Interviewer: A tyrosine sits among the lysines of this site on a DUF995 domain-containing protein from the Rhizobium/Agrobacterium group.

The target sequence is: MKAITVSGLIMLAFASGAYAATMTAEQLKSELVGHPIHWKSKTQSGVTTYKPDGTIEATVDGDKATYKGTWSIKDNKMCEKFGKEKCATINSLGGKKYSKGGGTFTVE

The starting minibinder, 75 residues long, is: SKEEEELYRKVRRLVKQAFNYANPDEEVEDEDVEEFILMNLGIDPEDEEKKEKIRKIMAPFVAEFRKEQAELLAQ

Predicted starting complex, target first:
């Protein structure tokens, strides 16, 4: 009698795509806080830093203004506040690459 | 004065940014907009005189963008 009916337990999804890992609160703090984050969308790019003191500084390429906000981590989500608080799950893509909502970013 | 005009322009831009960051169906609170402006202008949150000045300056801009938000939702 086979001790392993592994073919029935192995997901036969042969997805060769990248596997995303949802980040925990601890990982968000250790991997993102204090590090410049280079983000890019279809129309814009910029740099965001989550400072250890709970503040955010953000720049958008082509704009001379620096925008300041606040961050917190709630229920394994990164929450940003720039006049409105928004919380999002962040996934690690490996190699200092991450995804959030419809965008991706890299950490220096 | 140029200094006063620059302050009004900065406050309007920050109010617009706060509303643009929010989704159209999300409520933007005056208190949160004020906090955002104080932070971005480097105003001490304990300075009640400057806070009151900011509240007066921002009020018509908040009304403007709240109306614009409501118009977008009605489309």
């Amino acid at each position: 009698m086979k001790a392993i009916t592994v073919s029935g337990l192995i997901m036969l999804a042969f997805a060769s795509g990248a596997y995303a890992a949802t980040m925990t609160a601890e990982q968000l703090k250790s991997e993102l806080v204090g590090h410049p984050i280079h983000w890019k969308s279809k129309t814009q790019s910029g740099v965001t830093t989550y400072k250890p003191d709970g503040t955010i500084e953000a720049t958008v390429d082509g704009d001379k203004a620096t925008y300041k906000g606040t961050w917190s981590i709630k229920d394994n989500k990164m929450c940003e506040k720039f006049g409105k608080e928004k919380c999002a799950t962040i996934n690690s893509l490996g190699g200092k690459k991450y995804s959030k909502g419809g965008g991706t970013f890299t950490v220096e | 004065s140029k200094e006063e005009e620059e302050l009004y322009r900065k406050v309007r831009r920050l109010v617009k940014q706060a509303f643009n960051y929010a989704n159209p169906d999300e409520e933007v609170e005056d208190e949160d907009v004020e906090e955002f402006i104080l932070m971005n202008l480097g105003i001490d949150p304990e300075d009640e005189e400057k806070k009151e000045k900011i509240r007066k300056i921002m009020a018509p801009f908040v009304a403007e963008f709240r109306k614009e938000q409501a118009e977008l939702l009605a489309q």

How do they meet?

Designer: That tyrosine, target Y67, lies against binder Q17. Binder Y21 hydrogen-bonds to target E80, the following loop meets target K84 and K86, and helix 2 covers target K68 to T70 and K81 to G83. All structures and binding effects here are computed, not measured.

Interviewer: With the start as our template, what do the binder swaps F36V/M39E do?

Designer: The predicted effect is strongly negative. No reliable pose emerges, so the cause is an inference: valine may cover target F82 and G83 poorly, while glutamate puts charge where methionine rests along target K68 to T70.

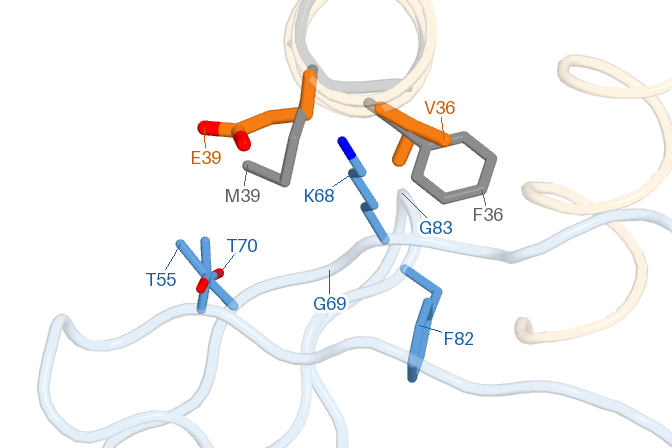
F36V/M39E near target K68, T70 and F82, with old side chains gray, new ones orange and target residues blue. These views use one predicted model apiece and draw its polar contacts as dashes; the text follows the consensus of the predictions, so the two can differ.

Interviewer: And Q17F, in helix 1?

Designer: It is predicted to boost binding and becomes the template. Glutamine meets only target Y67, whereas phenylalanine, in a shifted pose, also reaches V60 and F82. An aromatic ring probably suits this hydrophobic patch better than a polar amide.

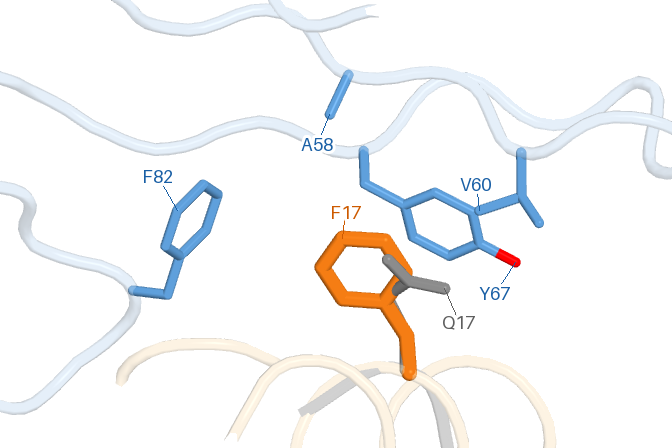
Q17F beside target V60, Y67 and F82.

Interviewer: What about E35T, in helix 2?

Designer: Predicted binding is about unchanged, so the template stays. Threonine gives up the salt bridge to target K81 and the contact with G83, suggesting both are dispensable.

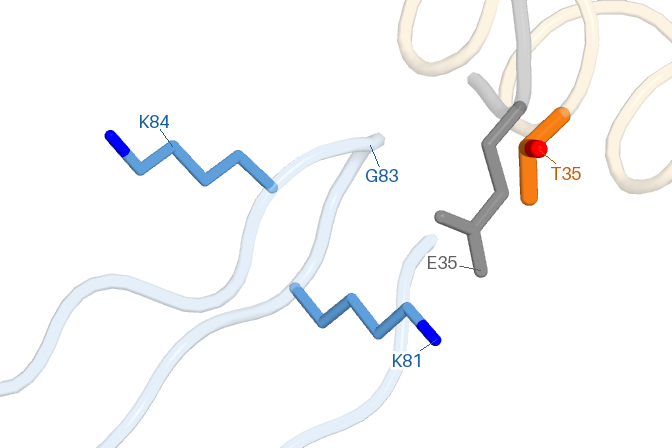
E35T near target K81, G83 and K84.

Interviewer: How does N23E/E34L fare?

Designer: This variant is a better predicted binder, and both swaps carry forward. Loop position 23, previously without a stable partner, forms a salt bridge with target K86, and the pose shifts so binder Y21 meets that lysine too. Position 34 has no lasting contact either way, but neither swap can be credited alone.

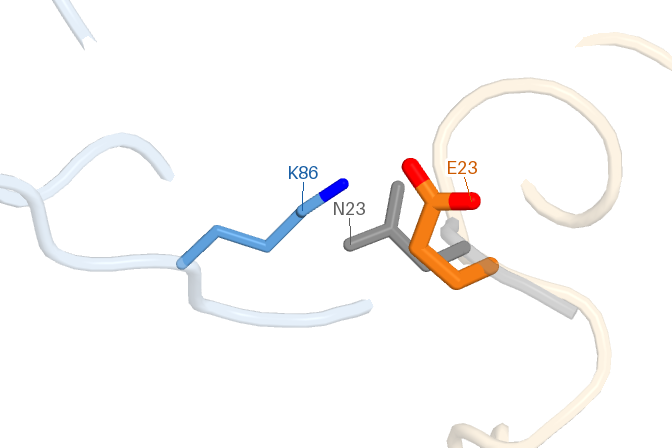
N23E beside target K86.

Interviewer: What happens with A18S/E26A?

Designer: It is predicted to diminish binding sharply. Position 18 loses a faint contact with target F82, and alanine at 26 cannot keep the salt bridge to target K86. Binder Y21 and E23 also lose that lysine as the pose shifts, which may explain the drop.

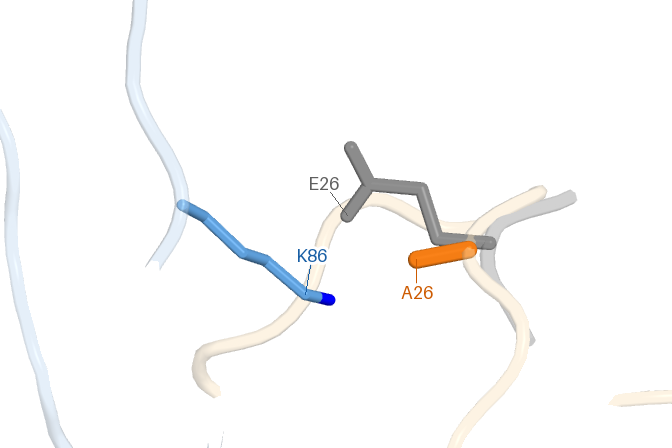
E26A beside target K86.

Interviewer: And F36I?

Designer: The predicted effect is neutral, and the template keeps F36. Although the pose shifts, isoleucine still lies against target F82 and G83, so a bulky hydrophobic side chain seems sufficient without a ring.

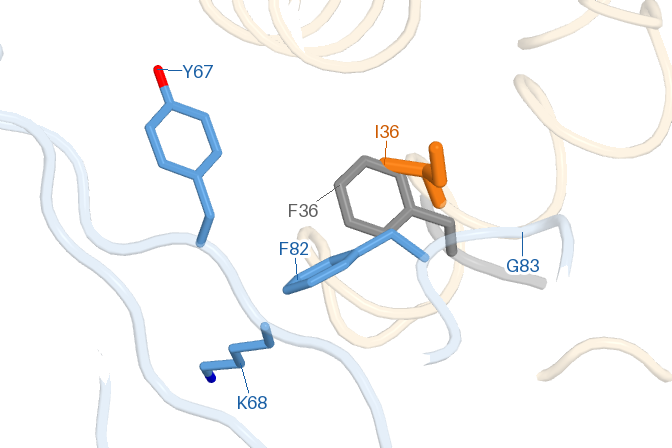
F36I among target Y67, K68, F82 and G83.

Interviewer: What does A59E do, in helix 3?

Designer: It leaves predicted binding much the same and is not kept. Neither side chain engages the target steadily.

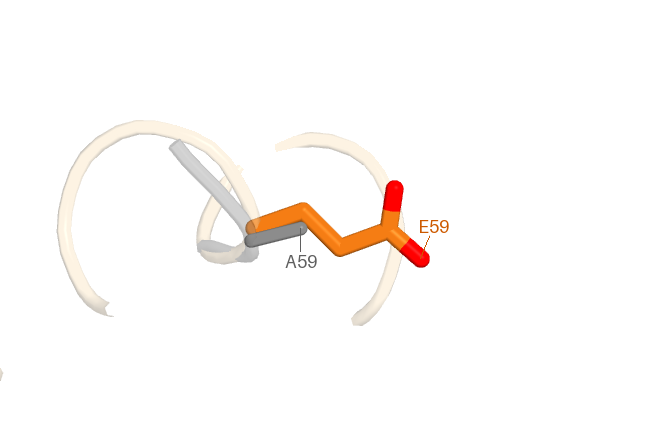
A59E, with no target residue close enough to draw.

Interviewer: How about E27Q/E35S?

Designer: The predicted effect is positive, making this the template. Position 27 stops grazing target K84, and position 35 loses its salt bridge to target K81. Binder D32 settles against target K84, but it and binder E23 lose their own salt bridges. These contacts don't explain the gain.

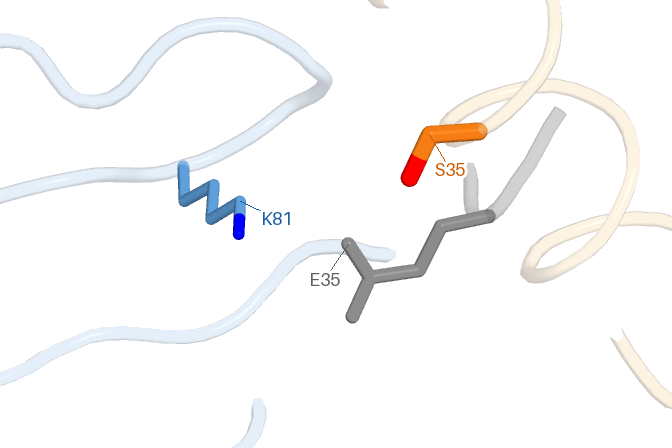
E35S near target K81.

Interviewer: And E26F, in the loop?

Designer: That is a far poorer predicted binder. The ring leans on target K86 but cannot pair with its charge as glutamate does. Because this swap comes alone, it is good evidence that the position favors an acid.

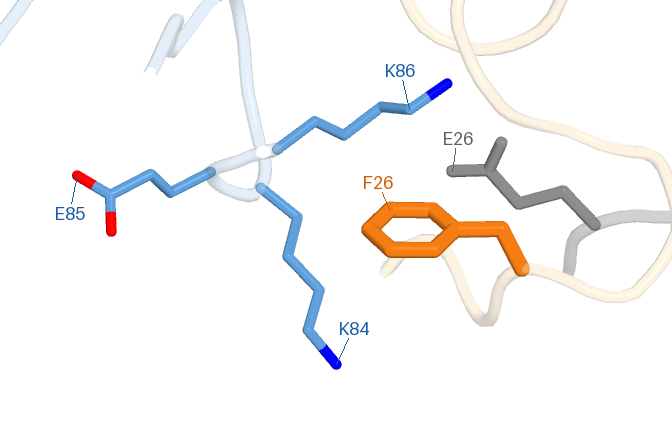
E26F near target K84, E85 and K86.

Interviewer: What comes of Y21L/E26Q?

Designer: Predicted binding falls steeply. Leucine still touches target F82 but loses tyrosine's hydrogen bond to target E80 and its hold on K86. Neutral glutamine only brushes target K84 and K86. Both swaps thus loosen the grip on the same lysine, a plausible cause.

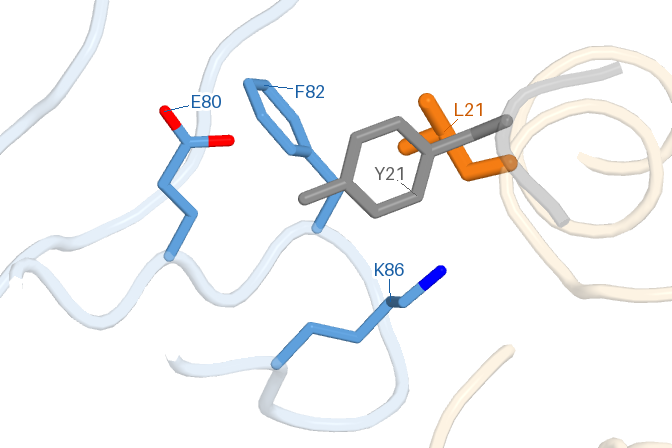
Y21L beside target E80, F82 and K86.

Interviewer: And R13Q/L14I, in helix 1?

Designer: The predicted effect is negative. Arginine lies along target A65 and Y67, while the shorter glutamine only skims that area. Isoleucine keeps leucine's contact with target Y67, so lost packing at 13 is a possible cause, though the swaps aren't separated.

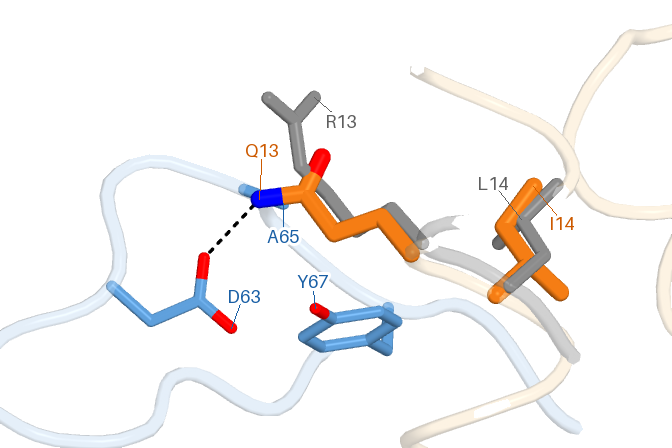
R13Q/L14I near target D63, A65 and Y67.

Interviewer: How does R13F/Y21F compare?

Designer: It is predicted to diminish binding greatly. Binder F13 keeps target Y67 but loses A65. Binder F21 retains the contacts with target F82 and K86 and adds K84, yet lacks the hydroxyl that bonds to E80. Either loss could matter.

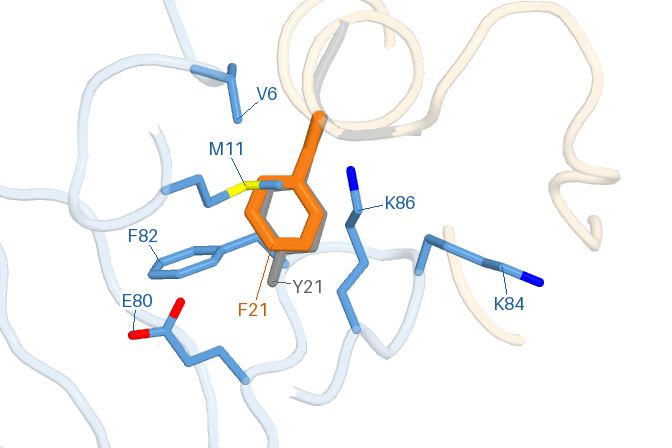
Y21F among target E80, F82, K84 and K86.

Interviewer: What about E26P/D32P?

Designer: This variant is a much poorer predicted binder. Position 26 loses its salt bridge to target K86, and position 32 keeps target G83 but not K84. Binder Y21 also leaves K86, gaining a hydrogen bond to target T48. Prolines restrict the backbone and may distort the loop and helix 2.

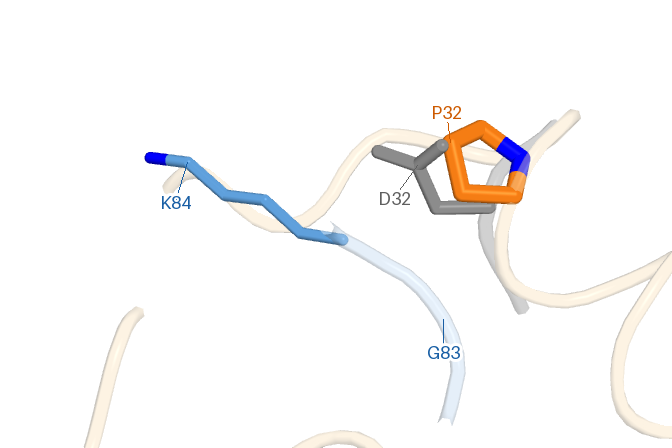
D32P beside target G83 and K84.

Interviewer: And Y21R/D32E?

Designer: It is predicted to diminish binding. Glutamate at 32 preserves the contacts with target G83 and K84. Arginine still meets target F82 and K86, but hydrogen-bonds to the K84 backbone instead of E80. That may be a poor exchange, though binder R13 also slips off target A65.

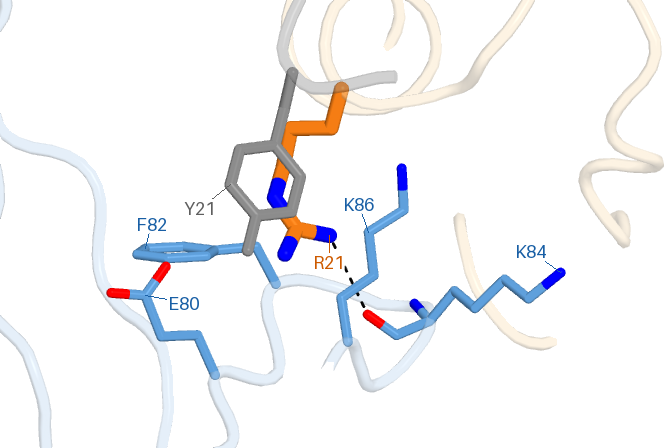
Y21R among target E80, F82, K84 and K86.

Interviewer: What does R13D/F17I do?

Designer: Its predicted effect is large and negative. Aspartate lets go of target A65 and Y67, and isoleucine reaches Y67 but not V60 or F82. The shifted pose gains salt bridges to target K81 and K86, which apparently cannot replace that packing.

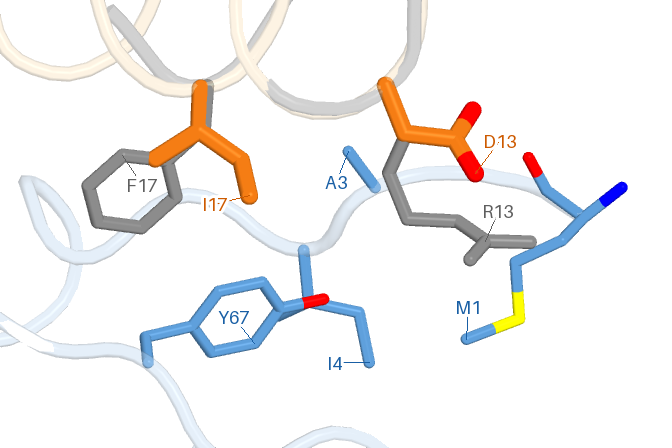
R13D/F17I with target M1, A3, I4 and Y67.

Interviewer: And F17H/D32N?

Designer: Predicted binding drops far below the template's. Histidine retains only target Y67, losing V60 and F82, probably because it is smaller and more polar. Asparagine keeps the contacts with target G83 and K84, though removing the charge could also contribute.

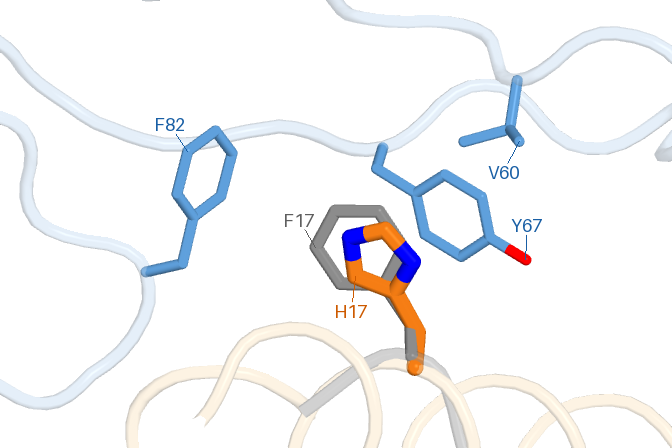
F17H beside target V60, Y67 and F82.

Interviewer: How about R13W/L14G?

Designer: It is a far poorer predicted binder. Tryptophan trades arginine's packing against target A65 and Y67 for contact with D63 and a backbone hydrogen bond to Y67. Glycine scarcely reaches that tyrosine, which leucine rests against, and may destabilize helix 1.

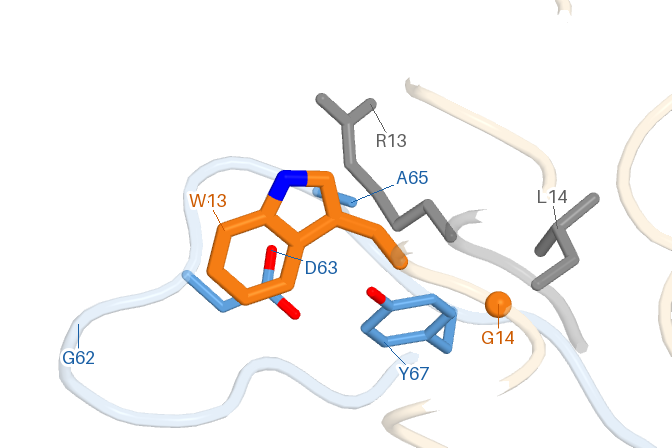
R13W/L14G near target D63, A65 and Y67.

Interviewer: Which variant is best overall?

Designer: The template carrying Q17F/N23E/E27Q/E34L/E35S is a far better predicted binder than the start, and its interface is modelled with confidence.

Its sequence is: SKEEEELYRKVRRLVKFAFNYAEPDEQVEDEDVLSFILMNLGIDPEDEEKKEKIRKIMAPFVAEFRKEQAELLAQ

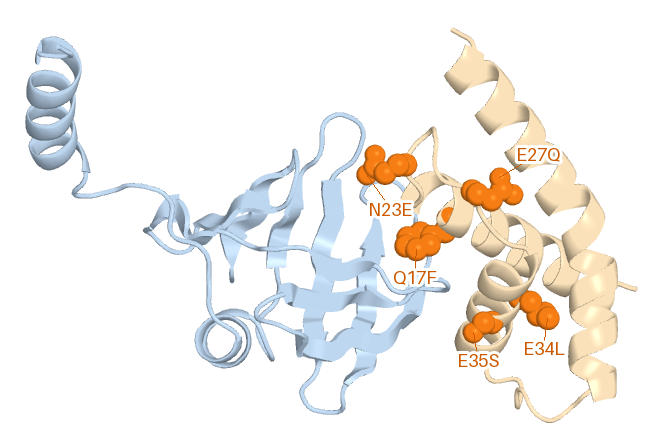
The final complex, with the target pale blue, the binder pale orange and side chains that differ from the start as orange spheres.

Interviewer: So what does this target want from a binder?

Designer: The predictions favor phenylalanine at binder position 17, spanning target V60, Y67 and F82, with binder R13 and L14 also against Y67. They favor tyrosine at 21, whose ring meets target F82 while its hydroxyl reaches E80, and glutamate at 26, paired with target K86.

In helix 2, position 36 accepts phenylalanine or isoleucine. Binder D32 sits against target G83 and K84, and binder M39 and N40 against target K68, although no variant isolates their roles. Salt bridges to target K81 appear optional.

The predictions argue against removing the acid at 26. With less certainty, since the swaps come in pairs, they also disfavor replacing R13 or Y21, shrinking F17, putting charge at 39, or introducing glycine or proline at the interface.